User: The target is a helix-turn-helix transcriptional regulator from Bacillota: MKTYTLKELRNKKQETQQKTAKAIDINRALYSHYENGRRVPRIDVAKKIAEHFGVKVDQIRFINKNKK

The starting antibody Fv, numbered sequentially along each chain (H: heavy, L: light), is: VH: QVQLVQSGAEVKKPGASVKVSCKASGYLSTDNDIHWVRQAPGQRLEWMGWIYLADGGTKYSQKFQGRVTITRDTSASTAYMELSSLRSEDTAVYYCAGNDNDDDDDIYKSYWGQGTLVTVSS VL: DIQMTQSPSTLSASVGDRVTITCRASQSDYAIYAWYQQKPGKAPKLLIYDPPFRQSGVPSRFSGSGSGTEFTLTISSLQPDDFATYYCQQDYSIRWTFGQGTKVEIK

A model of the two together, with the target as the first chain:
């Protein structure tokens, strides 16, 4: 199954981080953390993100900078 | 660089309404939002609500739900906050605050208006 | 329900002192925190947004730290210009909550 990063999905939609963050009802800086891997969203936010981009949650490849 | 310039001080009687304007000087993208915060004398900062300029979507503090209306006029680069059914406890300085973010860096830019004193007295 | 507890409420200090202000939240998930300075008759000034990131033009003696539900603002060597009221703020789901403030007064 092909997966996408959040940045790839947002760029395909041609949105700013602020527009995406507002659409899923979170702060822009928090959204930026999800894109760059400083935080990984819990399932409730991951579902909102998936719905916004029109994909399934398992099609999103979340970055996790804390993982080795 | 954005500056937020608010309308002048107002004196109101209980039961009246007040509408405070917040005009951006310089360029303000519709991708920005505006928050409204008030501060009664000697009291903490108190969030009232928010508007997203692109679509006019709003959120209100539960305390003010039903009395506050936040609007915008994108052609005038201006946001408005209207508070109705004023009481003496609504005497405060009212601030607008805007934020601007760059997708390519983590620098958060914060802009605050100078504040508008609203005095409610019988 | 999000609670923001800021301590102390008032702090007496001398120039050169190290000052620490603490903010606690009942919940940290989905939130971004900030620290503001406010002087009488002035709008709040943002010092720290999403600790530890200091705003441009803020002196290096101001630092923010913490994670989870506890955050601190530290002034390493208090200067005369630093006597002011300080507020922590939480942004949770685009709603702002401010702490009750800490007034830093001359001893």

Expert: All structures and binding outcomes here are computed predictions, not experimental measurements.

User: The first variant combines H:Asn101→Gly (CDR-H3), L:Tyr30→Val (CDR-L1) and L:Ile94→Val (CDR-L3). H:Asn101 grazes target Gln18 and Arg28, L:Tyr30 hydrogen-bonds to Asp44 and touches Val45, and L:Ile94 rests against Lys22, Asp25 and Ile26. Is it better, worse or the same as the starting template?

Expert: Worse, in the prediction. H:Gly101 only grazes Arg28, L:Val30 keeps just Val45, and L:Val94 merely brushes Asn27. Lost packing may matter, but no single replacement can be blamed.

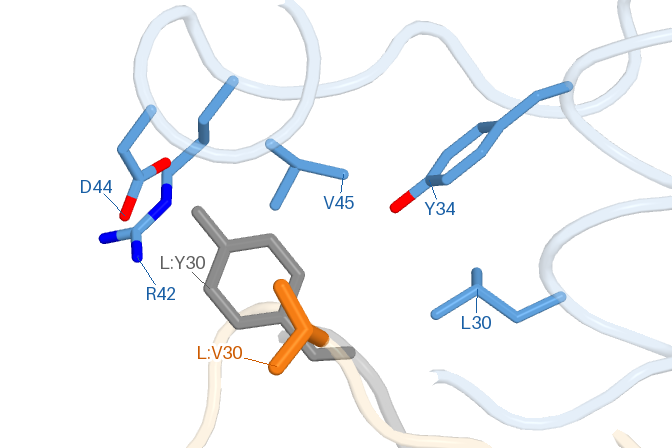
L:Tyr30→Val near target Asp44 and Val45, with the old side chain gray, the new orange and target residues blue. Only one of the repeated predictions is pictured each time, with dashes for its possible hydrogen bonds; the text counts only contacts that most of the models share.

User: Does L:Ile94→Gln, at that same Lys22, Asp25 and Ile26 patch, gain or lose affinity?

Expert: Neither; predicted affinity is about conserved, so the template stays. Glutamine packs against Lys22 and Ile26 and hydrogen-bonds to Lys22 and the Ile26 backbone, perhaps offsetting its lower hydrophobicity.

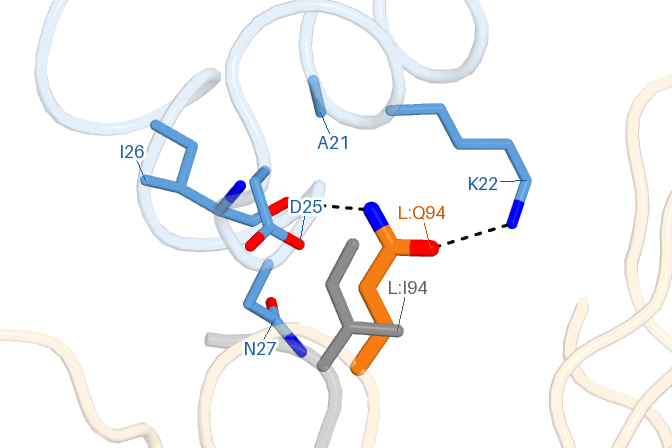
L:Ile94→Gln beside target Lys22, Asp25 and Ile26.

User: H:Asp33 in CDR-H1 forms a salt bridge with target Lys22. Does H:Asp33→Asn strengthen binding?

Expert: No, predicted binding weakens. Asparagine hydrogen-bonds to Gln18 instead, and losing the salt bridge with nothing comparable in its place probably costs affinity.

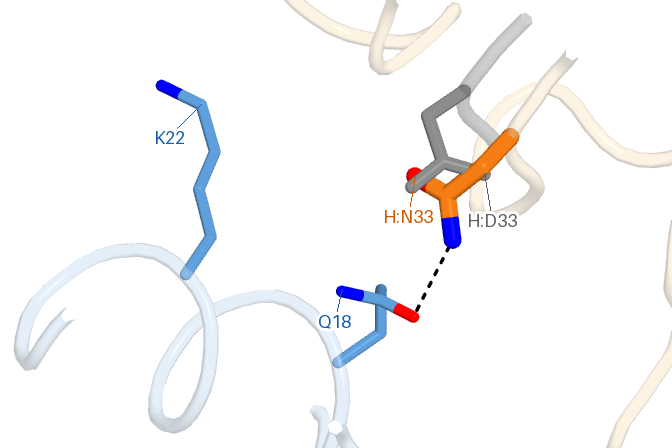
H:Asp33→Asn near target Gln18 and Lys22.

User: The backbone of L:Ala31 in CDR-L1 hydrogen-bonds to target Arg39. Is L:Ala31→Asp a stronger binder or a weaker one?

Expert: A far weaker one, as modelled, with no reliable placement on the target. Contacts cannot explain this, though the site may tolerate extra bulk or charge poorly.

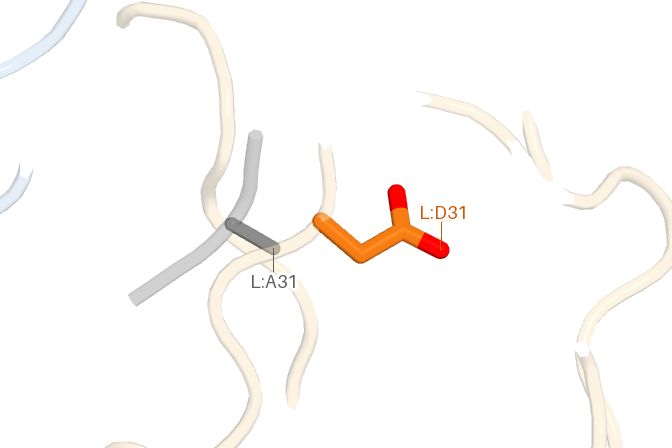
L:Ala31→Asp, with no target residue close enough to draw.

User: H:Trp50 in CDR-H2 lies against target Lys22. Is H:Trp50→Asn better, worse or the same?

Expert: About the same in the prediction, so the template stays. Asparagine makes no lasting target contact. H:Asp31 loses packing on Thr16, while L:Asp29 gains some on Arg42. The large ring appears dispensable.

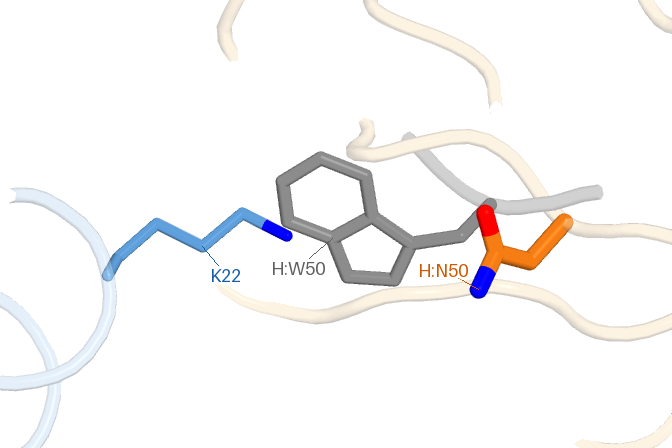
H:Trp50→Asn near target Lys22.

User: H:Asp31 in CDR-H1 hydrogen-bonds to target Thr16 and nestles against it and Gln18. Does H:Asp31→Asn gain or lose affinity?

Expert: It loses a great deal of predicted affinity. Asparagine only skims those residues, and L:Ile32 leaves Asn27 and Ala29. New contacts, including a salt bridge from H:Asp104 to Lys7, do not compensate. The carboxylate, a better hydrogen-bond acceptor than an amide, probably anchors this loop.

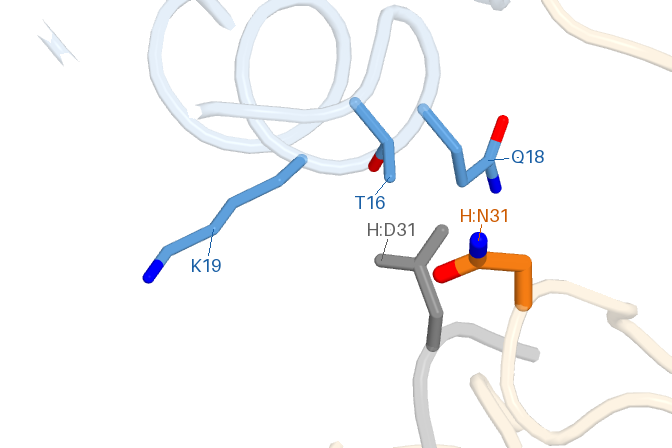
H:Asp31→Asn beside target Thr16, Gln18 and Lys19.

User: L:Tyr30 contacts target Asp44 and Val45. Does L:Tyr30→Asp strengthen binding?

Expert: Yes, predicted binding strengthens, and this becomes the template. Aspartate only brushes Leu30, Tyr34 and Val45, so direct contacts do not explain the gain. Its charge may suit nearby Arg42, despite Asp44.

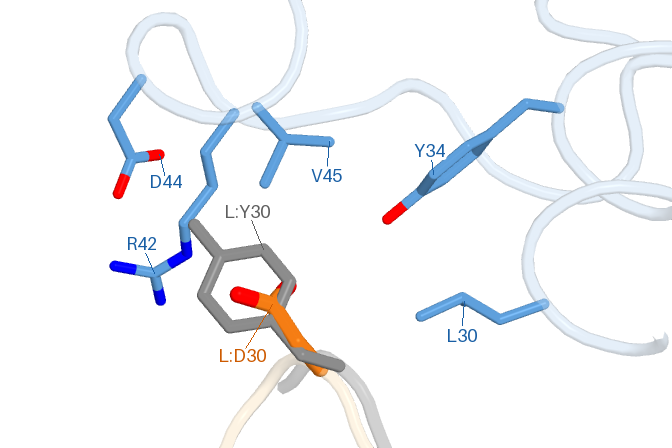
L:Tyr30→Asp among target Leu30, Tyr34, Arg42, Asp44 and Val45.

User: In this template, H:Asp33 hydrogen-bonds to target Gln18, H:Tyr52 in CDR-H2 lies against Gln18 and Lys22, and H:Asn101 touches Arg28. Is the variant with H:Asp33→His, H:Tyr52→Arg and H:Asn101→Leu stronger or weaker?

Expert: Far weaker in the prediction, with no trustworthy bound arrangement. Arginine near the target's lysines could be repelled, but the replacements cannot be judged separately.

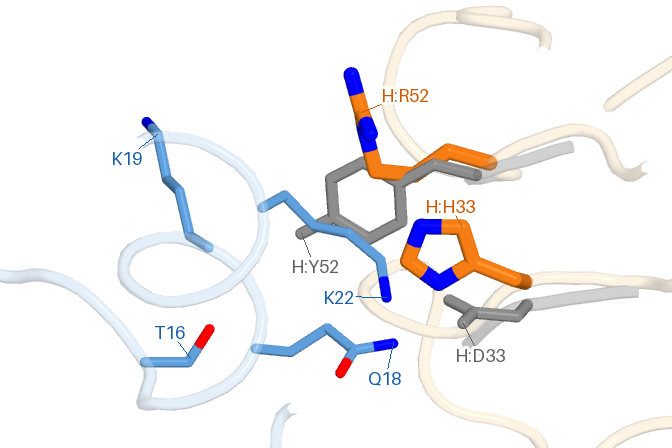
H:Tyr52→Arg and H:Asp33→His laid onto the template's pose, near target Gln18, Lys19 and Lys22.

User: L:Ile32 in CDR-L1 fits against target Asn27, Ala29 and Leu30. Is L:Ile32→Val better, worse or the same?

Expert: Worse, as computed. Valine reaches only Leu30. One carbon smaller, it probably underfills this patch.

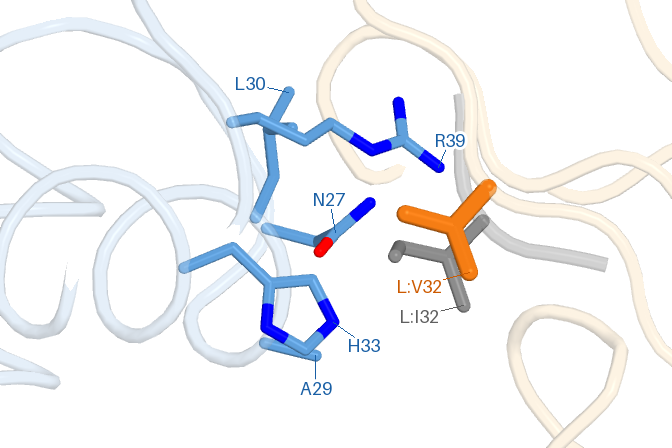
L:Ile32→Val facing target Asn27, Ala29 and Leu30.

User: H:Asp31 contacts target Thr16 and Gln18, the L:Ala31 backbone bonds to Arg39, and L:Phe53 in CDR-L2 leans on Arg38. Do H:Asp31→Glu, L:Ala31→Val and L:Phe53→Glu together gain or lose affinity?

Expert: They lose predicted affinity. H:Glu31 keeps Thr16 but not Gln18, L:Val31 keeps the backbone bond, and L:Glu53 adds a salt bridge to Arg38. L:Ser93 gains a hydrogen bond to Asp25, but L:Ile32 and framework L:Tyr49 both lose Asn27. Those losses may outweigh the gains, though the responsible replacement is unclear.

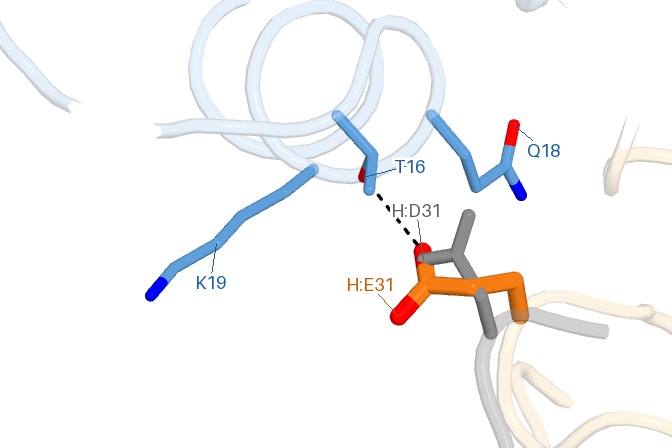
H:Asp31→Glu near target Thr16, Gln18 and Lys19.

User: H:Tyr52 covers target Gln18 and Lys22. Does H:Tyr52→Thr strengthen binding?

Expert: No, modelled binding weakens. Threonine retains Lys22 but loses Gln18, probably because it lacks tyrosine's reach.

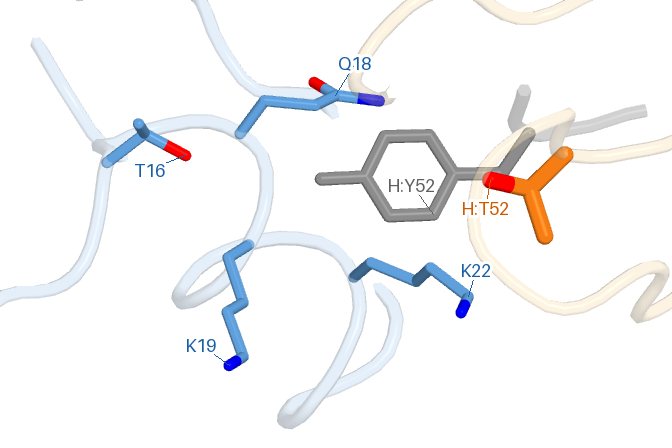
H:Tyr52→Thr beside target Gln18 and Lys22.

User: H:Asn101 rests on target Arg28. Is H:Asn101→Asp a stronger binder or a weaker one?

Expert: A weaker one in the prediction, even though aspartate forms a salt bridge with Arg28 and packs against it and Ala29. The contacts do not explain this; another acid may sit poorly in an already aspartate-rich loop.

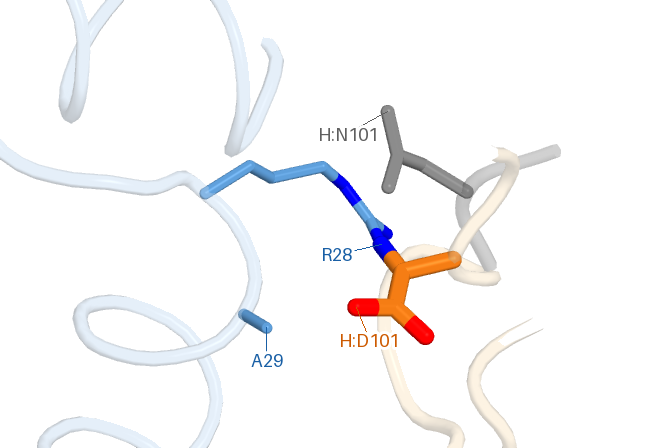
H:Asn101→Asp near target Arg28 and Ala29, with the old binder laid onto the new pose.

User: L:Asp91 in CDR-L3 touches and hydrogen-bonds to target Asn27. Is L:Asp91→Gly better, worse or the same?

Expert: Worse, as predicted by the modelling. The backbones of L:Gly91 and L:Tyr92 now bond to Asn27, and L:Asp30 pairs with Arg39, but H:Lys59 loses its salt bridge to Asp25. Flexible glycine probably holds Asn27 less firmly than the carboxylate does.

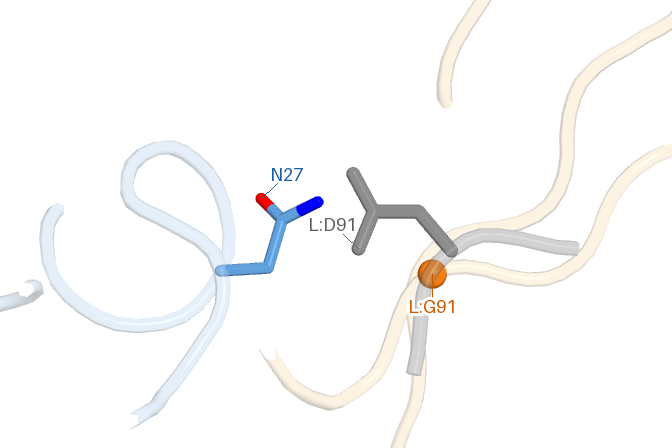
L:Asp91→Gly beside target Asn27.

User: In the current template, L:Ile94 packs only against target Lys22. Does L:Ile94→Leu gain or lose affinity?

Expert: It gains predicted affinity and becomes the template. Leucine spans Lys22, Asp25 and Ile26, and H:Asp103 gains a salt bridge to Arg28. Branching farther from the backbone may let leucine fit this surface better.

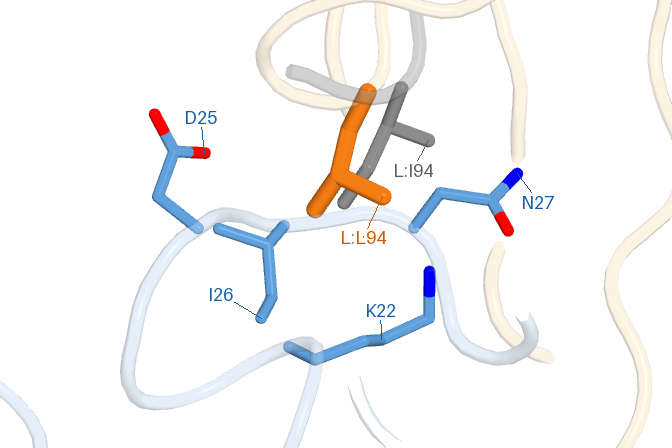
L:Ile94→Leu against target Lys22, Asp25 and Ile26.

User: H:Gly57 in CDR-H2 has no persistent target contact. Does H:Gly57→Ser strengthen binding?

Expert: No, computed binding weakens. Serine makes no lasting contact either, but H:Asp31 loses packing on Thr16, H:Tyr52 leaves Gln18, and the bridge from H:Asp103 to Arg28 disappears. The loop may need a backbone shape that glycine adopts more easily.

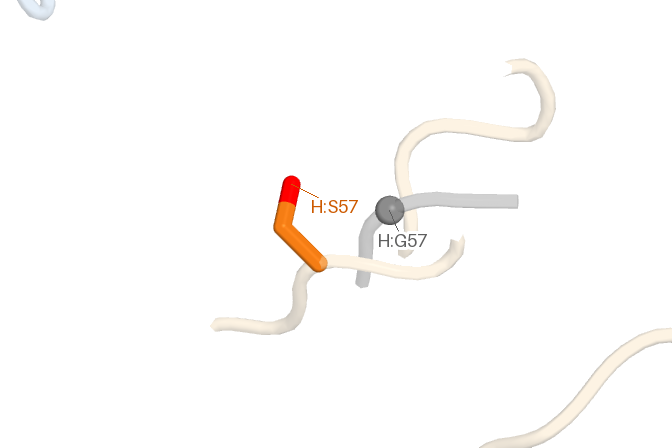
H:Gly57→Ser, with no target residue close enough to draw.

User: H:Tyr52 contacts target Gln18 and Lys22, L:Phe53 touches Arg38, and L:Ser93 in CDR-L3 grazes Asp25. Is the variant with H:Tyr52→Phe, L:Phe53→Tyr and L:Ser93→Asn stronger or weaker?

Expert: Weaker in the prediction. H:Phe52 keeps only Lys22, L:Tyr53 leaves Arg38, L:Asn93 still grazes Asp25, and H:Asp103 loses its bridge to Arg28. Tyrosine's hydroxyl may help it reach Gln18, but this variant does not isolate that effect.

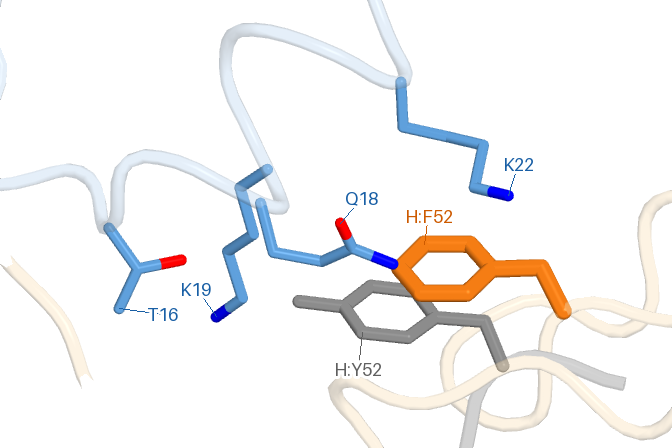
H:Tyr52→Phe near target Gln18 and Lys22.

User: H:Asp33 now bonds to target Gln18 and pairs with Lys22, while H:Ile34 (CDR-H1) and H:Asn99 (CDR-H3) make no lasting target contact. Is the variant with H:Asp33→Leu, H:Ile34→Met and H:Asn99→Leu better, worse or the same?

Expert: Better in the prediction, so it becomes the template. H:Leu33 only skims Gln18 and Lys22, and the other new residues stay off the target. H:Asp55 takes over the Lys22 salt bridge and H:Tyr108 engages Arg28, while H:Tyr52 leaves Gln18 and H:Asp103 loses packing on Gln17. The replacements may reshape the loops, supplying the substitute acid that the H:Asn33 variant lacks, but none can be credited alone.

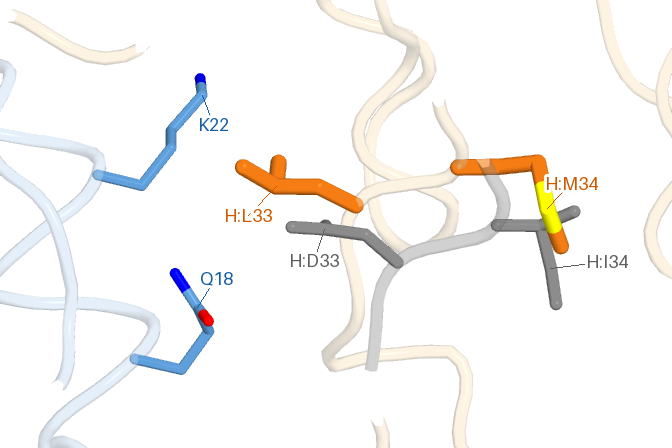
H:Asp33→Leu and H:Ile34→Met near target Gln18 and Lys22.

User: Which design is best overall?

Expert: That last template, carrying L:Tyr30→Asp, L:Ile94→Leu, H:Asp33→Leu, H:Ile34→Met and H:Asn99→Leu. It has a confidently modelled interface and is predicted to bind far better than the start: VH: QVQLVQSGAEVKKPGASVKVSCKASGYLSTDNLMHWVRQAPGQRLEWMGWIYLADGGTKYSQKFQGRVTITRDTSASTAYMELSSLRSEDTAVYYCAGLDNDDDDDIYKSYWGQGTLVTVSS VL: DIQMTQSPSTLSASVGDRVTITCRASQSDDAIYAWYQQKPGKAPKLLIYDPPFRQSGVPSRFSGSGSGTEFTLTISSLQPDDFATYYCQQDYSLRWTFGQGTKVEIK

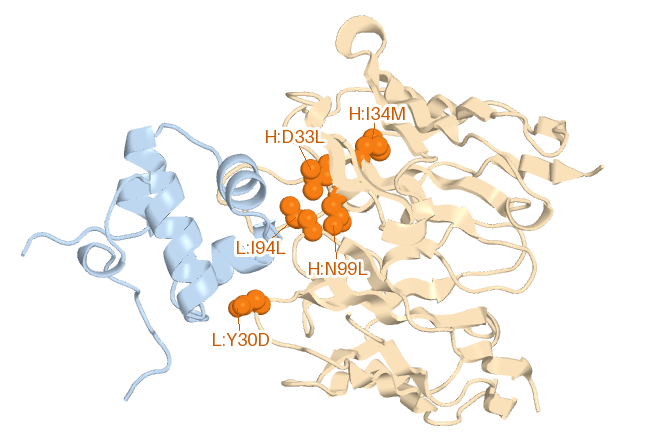
The final complex, with the target pale blue, the binder pale orange and changed side chains as orange spheres.

User: What does this target want from a binder?

Expert: The predictions favor well-placed acids facing its basic residues: H:Asp55 at target Lys22, H:Asp104 at Arg10, H:Asp106 at Arg28 and Arg38, L:Asp29 at Arg42 and L:Asp50 at Arg39. They also favor aspartate for hydrogen bonding: H:Asp31 to Thr16, L:Asp91 to Asn27 and, in the final model, L:Asp30 to Tyr34.

Favored packing comes from L:Ile32 against Asn27, Ala29 and Leu30, L:Leu94 against Lys22, Asp25 and Ile26, and H:Tyr52 against Lys22. H:Trp50 appears replaceable.

The predictions argue against shrinking L:Ile32 or H:Tyr52, neutralizing H:Asp31, replacing H:Gly57 with serine, or leaving Lys22 without an acidic partner. Nor do they favor acid everywhere: aspartate at L:31 or H:101 lowers predicted affinity, in the latter case despite a new salt bridge.